# Fitting a nanobody to a pocket of charges and rings

A pocket that mixes charged, polar and aromatic side chains poses an awkward chemical problem. Its rings offer surfaces to cover, but covering them can cut nearby polar groups off from water, leaving them in need of new partners. The target here, an RNA 2',3'-cyclic phosphodiesterase from Polyangiaceae, presented such a site, with histidines and phenylalanines among arginines and glutamates.

Target sequence: MRVFVAVEPGADQLRKINSFVEKLTPKAPSAKWVDPAGLHVSLAFLGDIAEERLPLVIAAAESASALHRPLTLRLGKGGVFGAGRRPRVLWLEVTGDVDELGAVRRDLEQALAMSTGYVPEMERFEPHLTLARSRDPRGDTALETCAQMLADEDFGEVRVAELVVYQSELTPKGARYTVMARAPLTALLQV

Starting nanobody: QVQLVESGGGLVQPGGSLRLSCAASGSSLDDMKLGWYRQAPGEQRESVASMSFFGRLYYADSVKGRFTISRDNAKNTVALQMNSLKPEDTAVYYCHAREADNFGDQSYWGQGTQVTVSS

Computed backbone of the complex, before any changes:
Amino acid sequence: MRVFVAVEPGADQLRKINSFVEKLTPKAPSAKWVDPAGLHVSLAFLGDIAEERLPLVIAAAESASALHRPLTLRLGKGGVFGAGRRPRVLWLEVTGDVDELGAVRRDLEQALAMSTGYVPEMERFEPHLTLARSRDPRGDTALETCAQMLADEDFGEVRVAELVVYQSELTPKGARYTVMARAPLTALLQV
Amino acid sequence: QVQLVESGGGLVQPGGSLRLSCAASGSSLDDMKLGWYRQAPGEQRESVASMSFFGRLYYADSVKGRFTISRDNAKNTVALQMNSLKPEDTAVYYCHAREADNFGDQSYWGQGTQVTVSS
Repeated sequence: MRVFVAVEPGADQLRKINSFVEKLTPKAPSAKWVDPAGLHVSLAFLGDIAEERLPLVIAAAESASALHRPLTLRLGKGGVFGAGRRPRVLWLEVTGDVDELGAVRRDLEQALAMSTGYVPEMERFEPHLTLARSRDPRGDTALETCAQMLADEDFGEVRVAELVVYQSELTPKGARYTVMARAPLTALLQV
Repeated sequence: QVQLVESGGGLVQPGGSLRLSCAASGSSLDDMKLGWYRQAPGEQRESVASMSFFGRLYYADSVKGRFTISRDNAKNTVALQMNSLKPEDTAVYYCHAREADNFGDQSYWGQGTQVTVSS
């Protein structure tokens, strides 16, 4: 089974993002757009694991989440990934408590390494919220136009109170996400 | 779906050079996070070099100045140039690629290629 761990935006932010995405989709008609109900900021990518190992992943997520208080993030500004002028991915910038989110990710990766043999990523944590991907392997210039339309947008604050363990399945209609567990951030002095 | 195939491993003397190559099929590497990892017998797999989604390069301290990660978009390959090789660089080297979030959140590994540095 394919497994990853992420955090979710709130319902208010999802409504605002969805409303704006409806304005963007006609500008990039060939792109694959994410299902707004599935929007997330990924922290760790385990890939294919044996189903019997899922409880180890959940326990690692719970171990990490217990060390941290709830966070506040901010969503806004559009950006793209991809070489040259033909971007492959459209995303939103994530700001706010990103250093603290990075600390959560480091503790999560360490717990996963100990229990599952997960190999932590070397590079600096650069959180983003993916909105669309080009269908063309060479990229889609319409995604740059979408990023420019998002350049000054601010979708507000997101309170992150839990980690989410997802299963991912590739279907003909795109990725399907199933919540396998939610691990609360419980390191408050007053619980 | 996405397959990664490493090549270029082998036996080399200390101070020598090797170039590892990783060919991808099923998707383009130009919007992926790319990495080279290694595993010596009895040790955990470790990250050696990576290229972030934003194109930033990262190296383990043990290989800085000796190893270079690069990408060839026309060939859909990622390479690791390894210079001034030492016996402690002996390991199986793995190619890794990861797609952007929200599209299955997928991670791919190659089969590995053996590098042996011995006099």

Residues are numbered sequentially along each chain, without an antibody numbering scheme. All structures and outcomes came from computation, with designs judged by interface scores and never by experiment.

In the starting model, the binder's CDR3 loop reached toward the target's His40, Thr130 and Tyr177. CDR1 faced the target's Arg88 and Glu123, while CDR2 lay against its Phe81 and Trp91. A script chose the replacements, all in the binder, and each mutant was compared with the reference, meaning the best design up to that point.

## The flanking loops and the base of CDR3

The first mutant combined S28I in CDR1 with S50I in CDR2, and it ranked far worse. Both serines had only grazed the target. Ile28 now rested on the target's Pro137 and Ile50 on its Met122 and Glu123, but the binder's Asp30 lost its salt bridge to Arg88. The added hydrophobic contact may not have paid for the disturbed polar pairings.

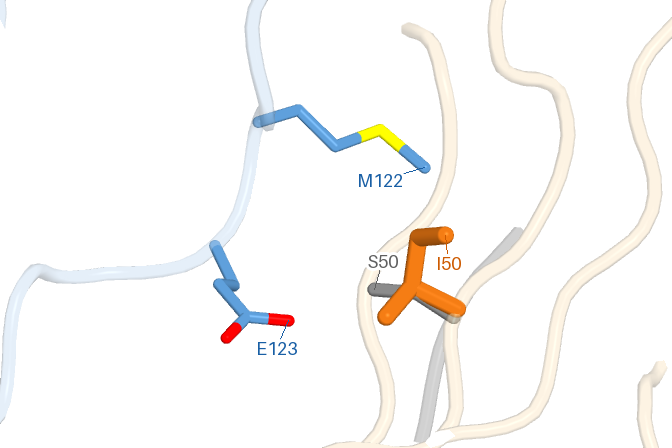
S50I beside the target's Met122 and Glu123, with the old side chain gray, the new one orange and target residues blue. Here and below, any dashes link polar atoms that lie close in one sampled model; some don't hold up in repeat predictions, and the text doesn't count them.

R98E with F103H, both in CDR3, also ranked far worse. Arg98 had paired with the target's Glu121 and leaned on Phe45, while Phe103 had nestled among its Lys32, Val34, Thr130, Ala132 and Arg133. The mutant could not be placed reliably, so charge repulsion at Glu121 and poorer packing by histidine remained only plausible explanations.

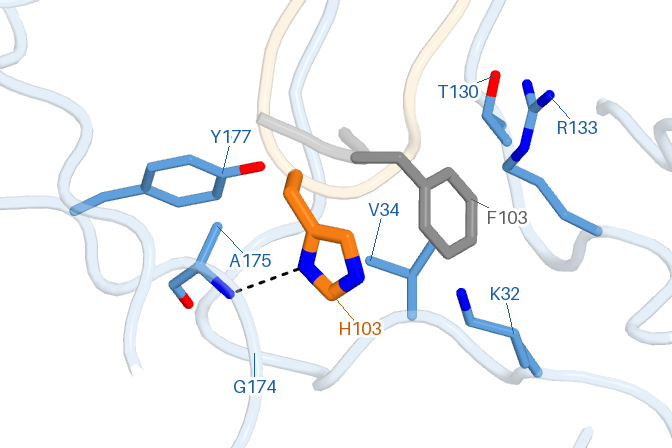
F103H with the target's Lys32, Val34, Thr130, Arg133 and Tyr177.

Pairing S28N with R98L gave an inferior score. Asn28 gained hydrogen bonds to the target's Arg88 and the Pro137 backbone. Leu98 still touched Phe45 but could not replace arginine's salt bridge to Glu121, and the binder's Asp30 again lost its bridge. Those missing charge pairs may have outweighed the gains.

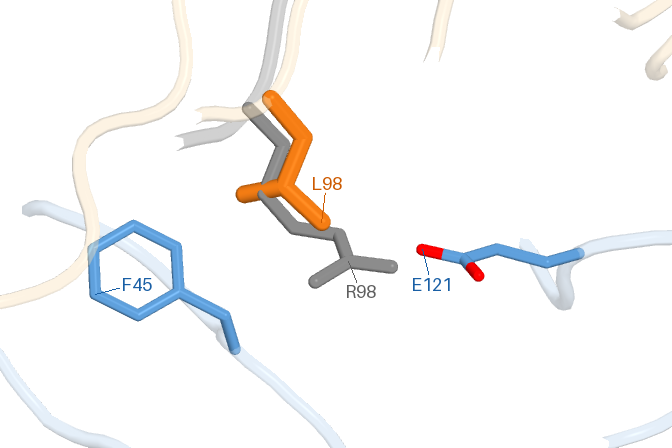
R98L beside the target's Phe45 and Glu121.

A100P and D101S together ranked better. Ala100 had scarcely met the target, whereas Pro100 packed against its Val89. Ser101 gave up the aspartate's contacts with the target's Ser42 but kept a backbone hydrogen bond to Thr130. Proline may have stiffened the loop, or removing a charge from the pocket may have helped. This mutant became the reference.

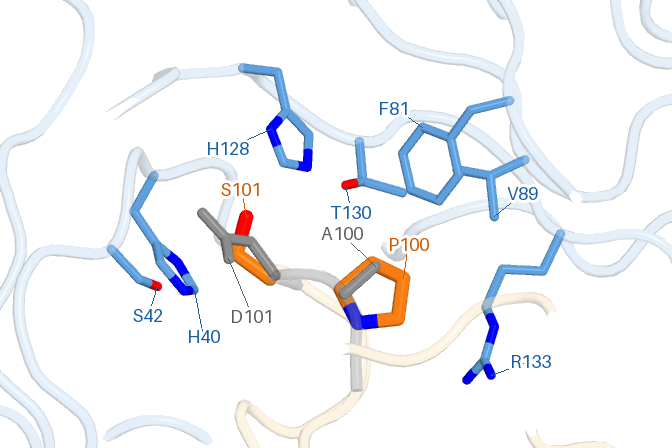
A100P and D101S among the target's Ser42, Val89, Thr130 and Arg133.

The CDR1 pair D30N and K33S was far inferior by the score. Asp30 had formed a salt bridge with the target's Arg88, and Lys33 with its Glu123. Neutral replacements could sustain neither bridge, which may explain why no dependable binding arrangement emerged.

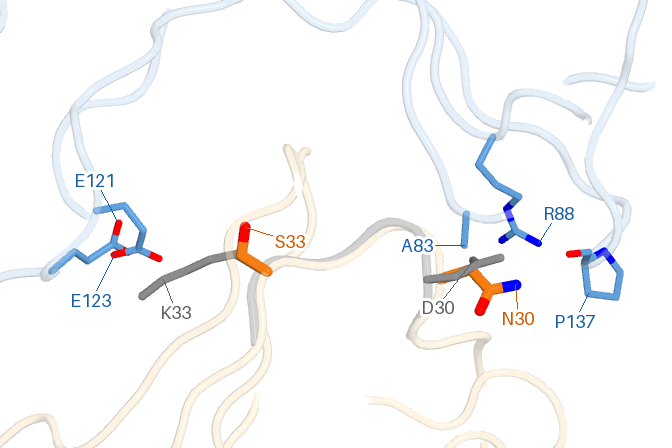
D30N and K33S, laid onto the earlier design's pose, near the target's Arg88, Glu121 and Glu123.

## CDR3 in the pocket and its CDR2 neighbours

F53L in CDR2 with D105S in CDR3 ranked worse. Leu53 retained the phenylalanine's contact with the target's Phe81 but lost His128. Asp105 had hydrogen-bonded to the target's His40, Ser42 and Tyr177 and packed on Phe4 and Phe45, whereas Ser105 touched only Phe45. Serine seemed too short for this polar cluster, though both replacements shed contacts.

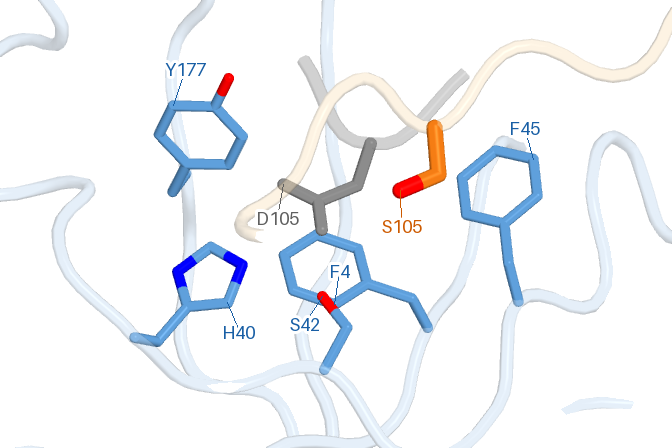
D105S with the target's Phe4, His40, Ser42, Phe45 and Tyr177.

The mutant carrying S101Q and Q106M proved superior by the score. Ser101 had engaged the target only through its own backbone, but the longer Gln101 hydrogen-bonded to both the side chain and backbone of the target's Ser42. Met106 lost glutamine's hydrogen bond to the target's Arg2 while still packing against it. A neutral amide plausibly suited the pocket, although either replacement could have driven the gain. Both joined Pro100 in the new reference.

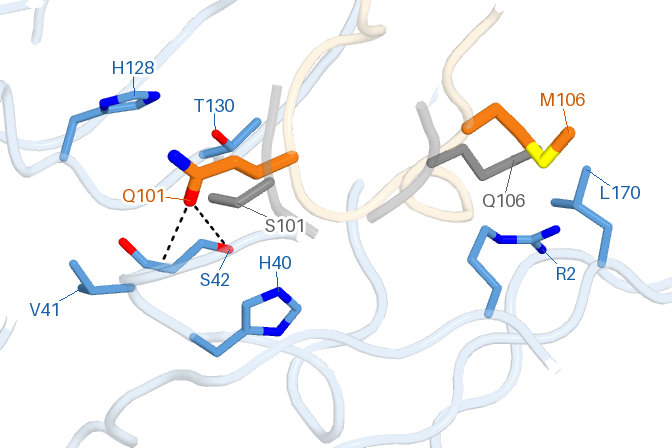
S101Q and Q106M with the target's Arg2, Ser42, His128, Thr130 and Leu170.

With Q101L and N102Y, the design ranked far worse. Leu101 packed on the target's Phe4, Ser42 and Phe45 but had no way to make glutamine's side-chain hydrogen bonds. Tyr102 stayed against the target's His40 and Thr130, losing the asparagine's contact with Val34 and its bonds to the Gly38 backbone and His40 side chain. The pocket appeared to gain little from bulk that displaced polar partners.

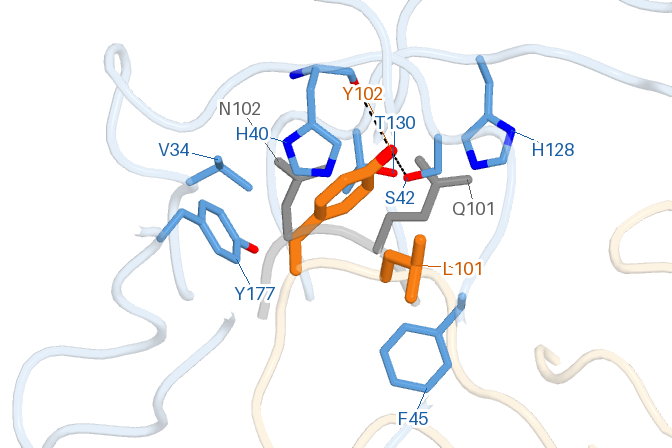
Q101L and N102Y among the target's Val34, His40, Ser42, Phe45 and Thr130.

Combining S52T in CDR2 with N102Y likewise ranked far worse. Ser52 had hydrogen-bonded to the target's Glu126, and the mutant yielded no trustworthy pose to compare. Tyrosine at 102 was common to this result and the previous one, suggesting crowding, but it was never tested alone.

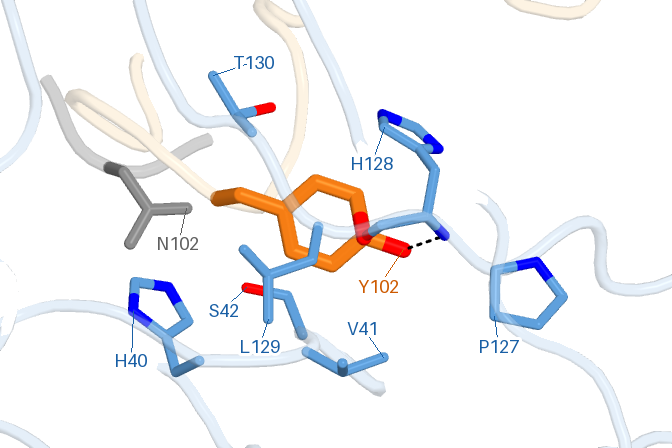
N102Y near the target's His40, Ser42, His128 and Thr130.

S52N with F103I came out inferior by the score. Asn52 preserved the hydrogen bond to the target's Glu126. Ile103 kept the target's Thr130 and Arg133 but lost Lys32, Val34, Ala132 and the backbone bond to Tyr177. A branched side chain probably covered this patch less well than a flat ring.

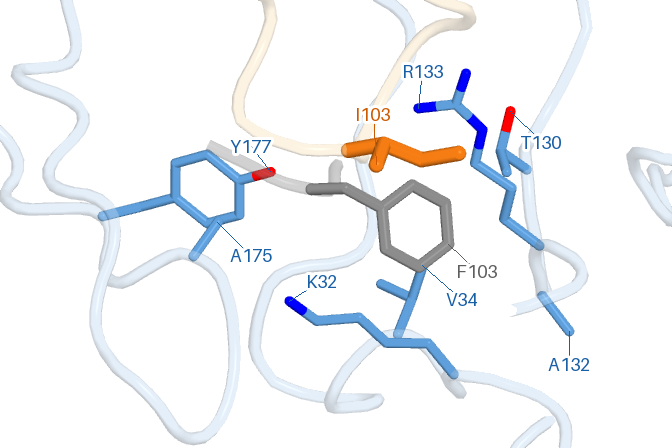
F103I with the target's Lys32, Val34, Thr130, Ala132, Arg133 and Tyr177.

## The basic rim and the wall around Tyr177

D31L in CDR1 plus G104D in CDR3 ranked far worse. Leu31 packed on the target's Arg88 and Pro137, forfeiting the aspartate's salt bridges to Arg88 and Arg133. Asp104 gained bridges to the target's Lys32 and Arg133, but glycine's backbone hydrogen bonds to Ser168 and Tyr177 disappeared. A side chain here may have pushed the loop away from that wall.

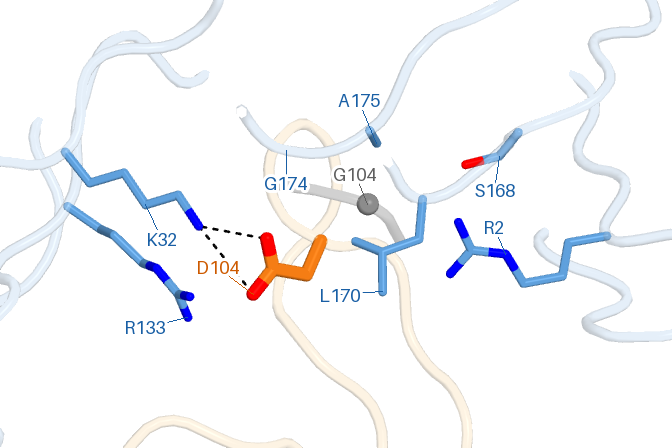
G104D among the target's Arg2, Lys32, Arg133, Ser168 and Leu170.

Making F103L and D105T together also left the design far inferior. Leu103 retained much of the ring's packing but lost the target's Ala132 and the backbone bond to Tyr177. Thr105 touched only the target's Phe45, dropping the aspartate's contact with Phe4 and its own bond to Tyr177. Both replacements thus let go of the same tyrosine, a possible reason for the large decline.

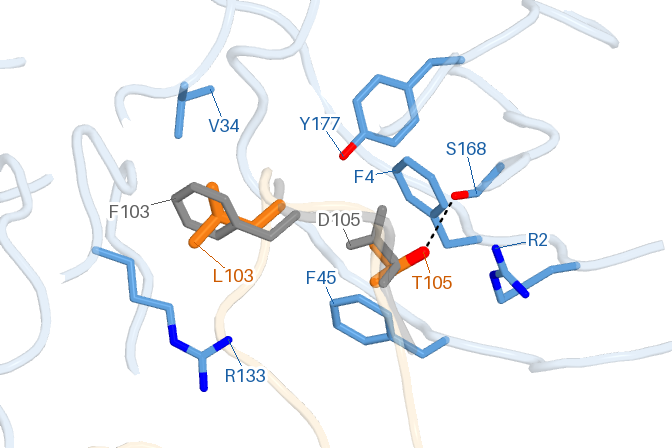
F103L and D105T with the target's Phe4, Val34, Phe45, Arg133 and Tyr177.

N102G with D105E ranked better. Gly102 surrendered all the asparagine's side-chain contacts, keeping just the backbone bond to the target's Tyr177. Glu105, one methylene longer than aspartate, added packing on the target's Ser168 and Tyr177 and hydrogen-bonded to His40 as well as Tyr177. It may have taken over His40 as glycine made room. Both replacements were carried into the reference.

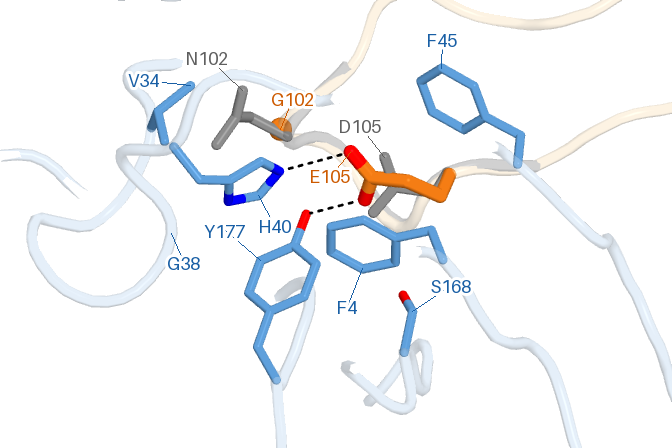
N102G and D105E among the target's Phe4, Val34, His40, Phe45, Ser168 and Tyr177.

Exchanging acid lengths through D31E and E105D ranked worse. Glu31 kept the salt bridges to the target's Arg88 and Arg133. Asp105 lost the bond to the target's His40 and the packing on Ser168 and Tyr177. With the charges unchanged, reach at position 105 was the likelier explanation.

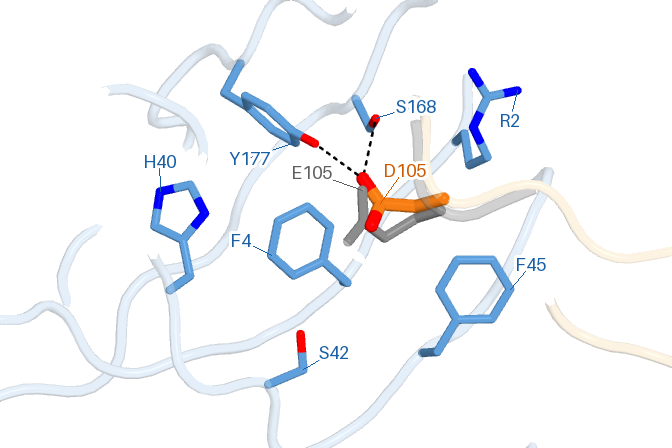
E105D with the target's Phe4, His40, Phe45, Ser168 and Tyr177.

The score put D30H with E105T far below the reference. His30 lay against the target's Arg88 without the aspartate's salt bridge or its backbone bond to Ala83. Thr105 again reached only the target's Phe45, leaving glutamate's bonds to His40 and Tyr177 unmade. Losing either acid could have been costly.

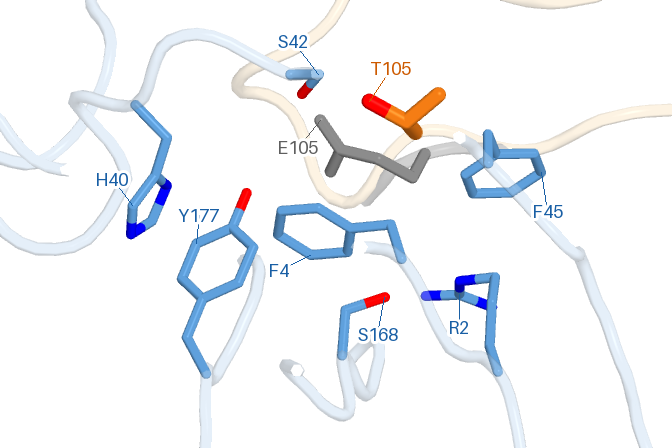
E105T beside the target's Phe4, His40, Phe45 and Tyr177.

## The acidic loop and the pocket floor

K33H and Q101S produced a mutant that ranked worse. Lys33 had bridged the target's Glu121 and Glu123, whereas His33 offered only a hydrogen bond to Glu123. In this reference, Gln101 had bonded to the target's Ser42, His128 and Thr130 and packed on Phe45, but Ser101 held only Ser42. Both shorter side chains seemed to leave partners out of reach.

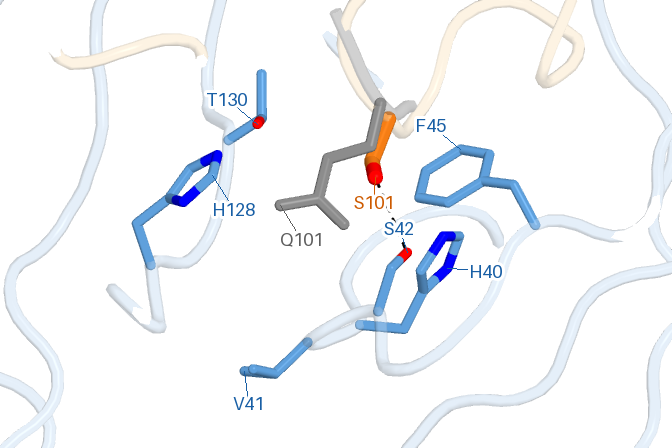
Q101S with the target's Ser42, Phe45, His128 and Thr130.

K33F with S50L was far inferior by the score. The replacements removed Lys33's salt bridges and the hydroxyl through which Ser50 had bonded to the target's Glu123. No credible pose was found, but hydrophobic groups were probably poor neighbours for these carboxylates.

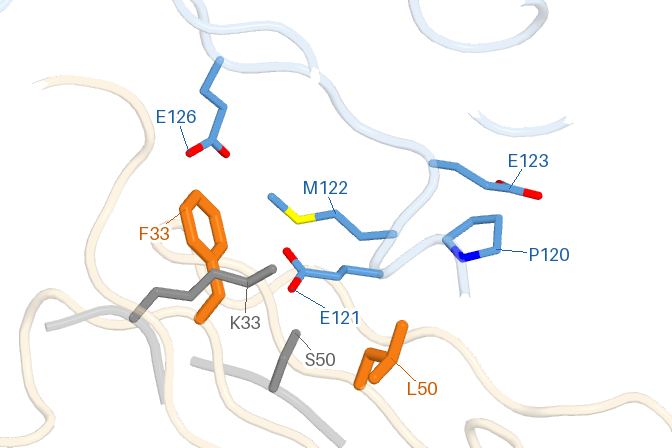
K33F and S50L along the target's Glu121, Met122, Glu123 and Glu126.

## What the target asks of a binder

The best design overall was the reference established by N102G and D105E. It differed from the start by A100P, D101Q, N102G, D105E and Q106M, all in CDR3, and ranked far better, with a confidently predicted interface.

Best design: QVQLVESGGGLVQPGGSLRLSCAASGSSLDDMKLGWYRQAPGEQRESVASMSFFGRLYYADSVKGRFTISRDNAKNTVALQMNSLKPEDTAVYYCHAREPQGFGEMSYWGQGTQVTVSS

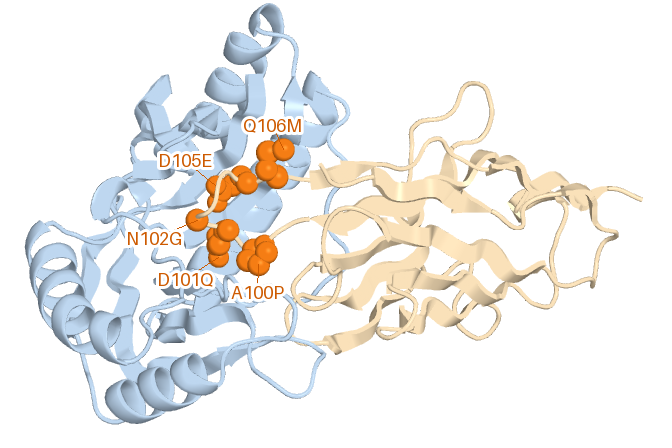
The whole final complex, with the target pale blue, the binder pale orange and side chains that differ from the start as orange spheres.

Because replacements came in pairs, preferences at single positions remain inferences. Within the pocket, the predictions favored a long, neutral hydrogen-bonding side chain at binder position 101, facing the target's Ser42 and His128, and glutamate at 105, reaching its His40 and Tyr177. Between them, they favored a phenylalanine at 103 flanked by glycines, with the backbone bonded to Tyr177. Pro100 and Met106 supplied packing at either end.

Around the rim, the predictions favored complementary charges: binder Asp30 and Asp31 toward the target's Arg88 and Arg133, and Lys33 and Arg98 toward its Glu121 and Glu123. The binder's Ser50 offered a small polar partner for Glu123, while Phe53 and Phe54 covered the target's Phe81 region.

The predictions argued against neutralizing those rim charges, putting bulky hydrophobic groups at 50, crowding 102 or 104, replacing the phenylalanine at 103, or shortening 105. Extra contact was seldom enough when it came at the expense of the modelled salt bridges and hydrogen bonds.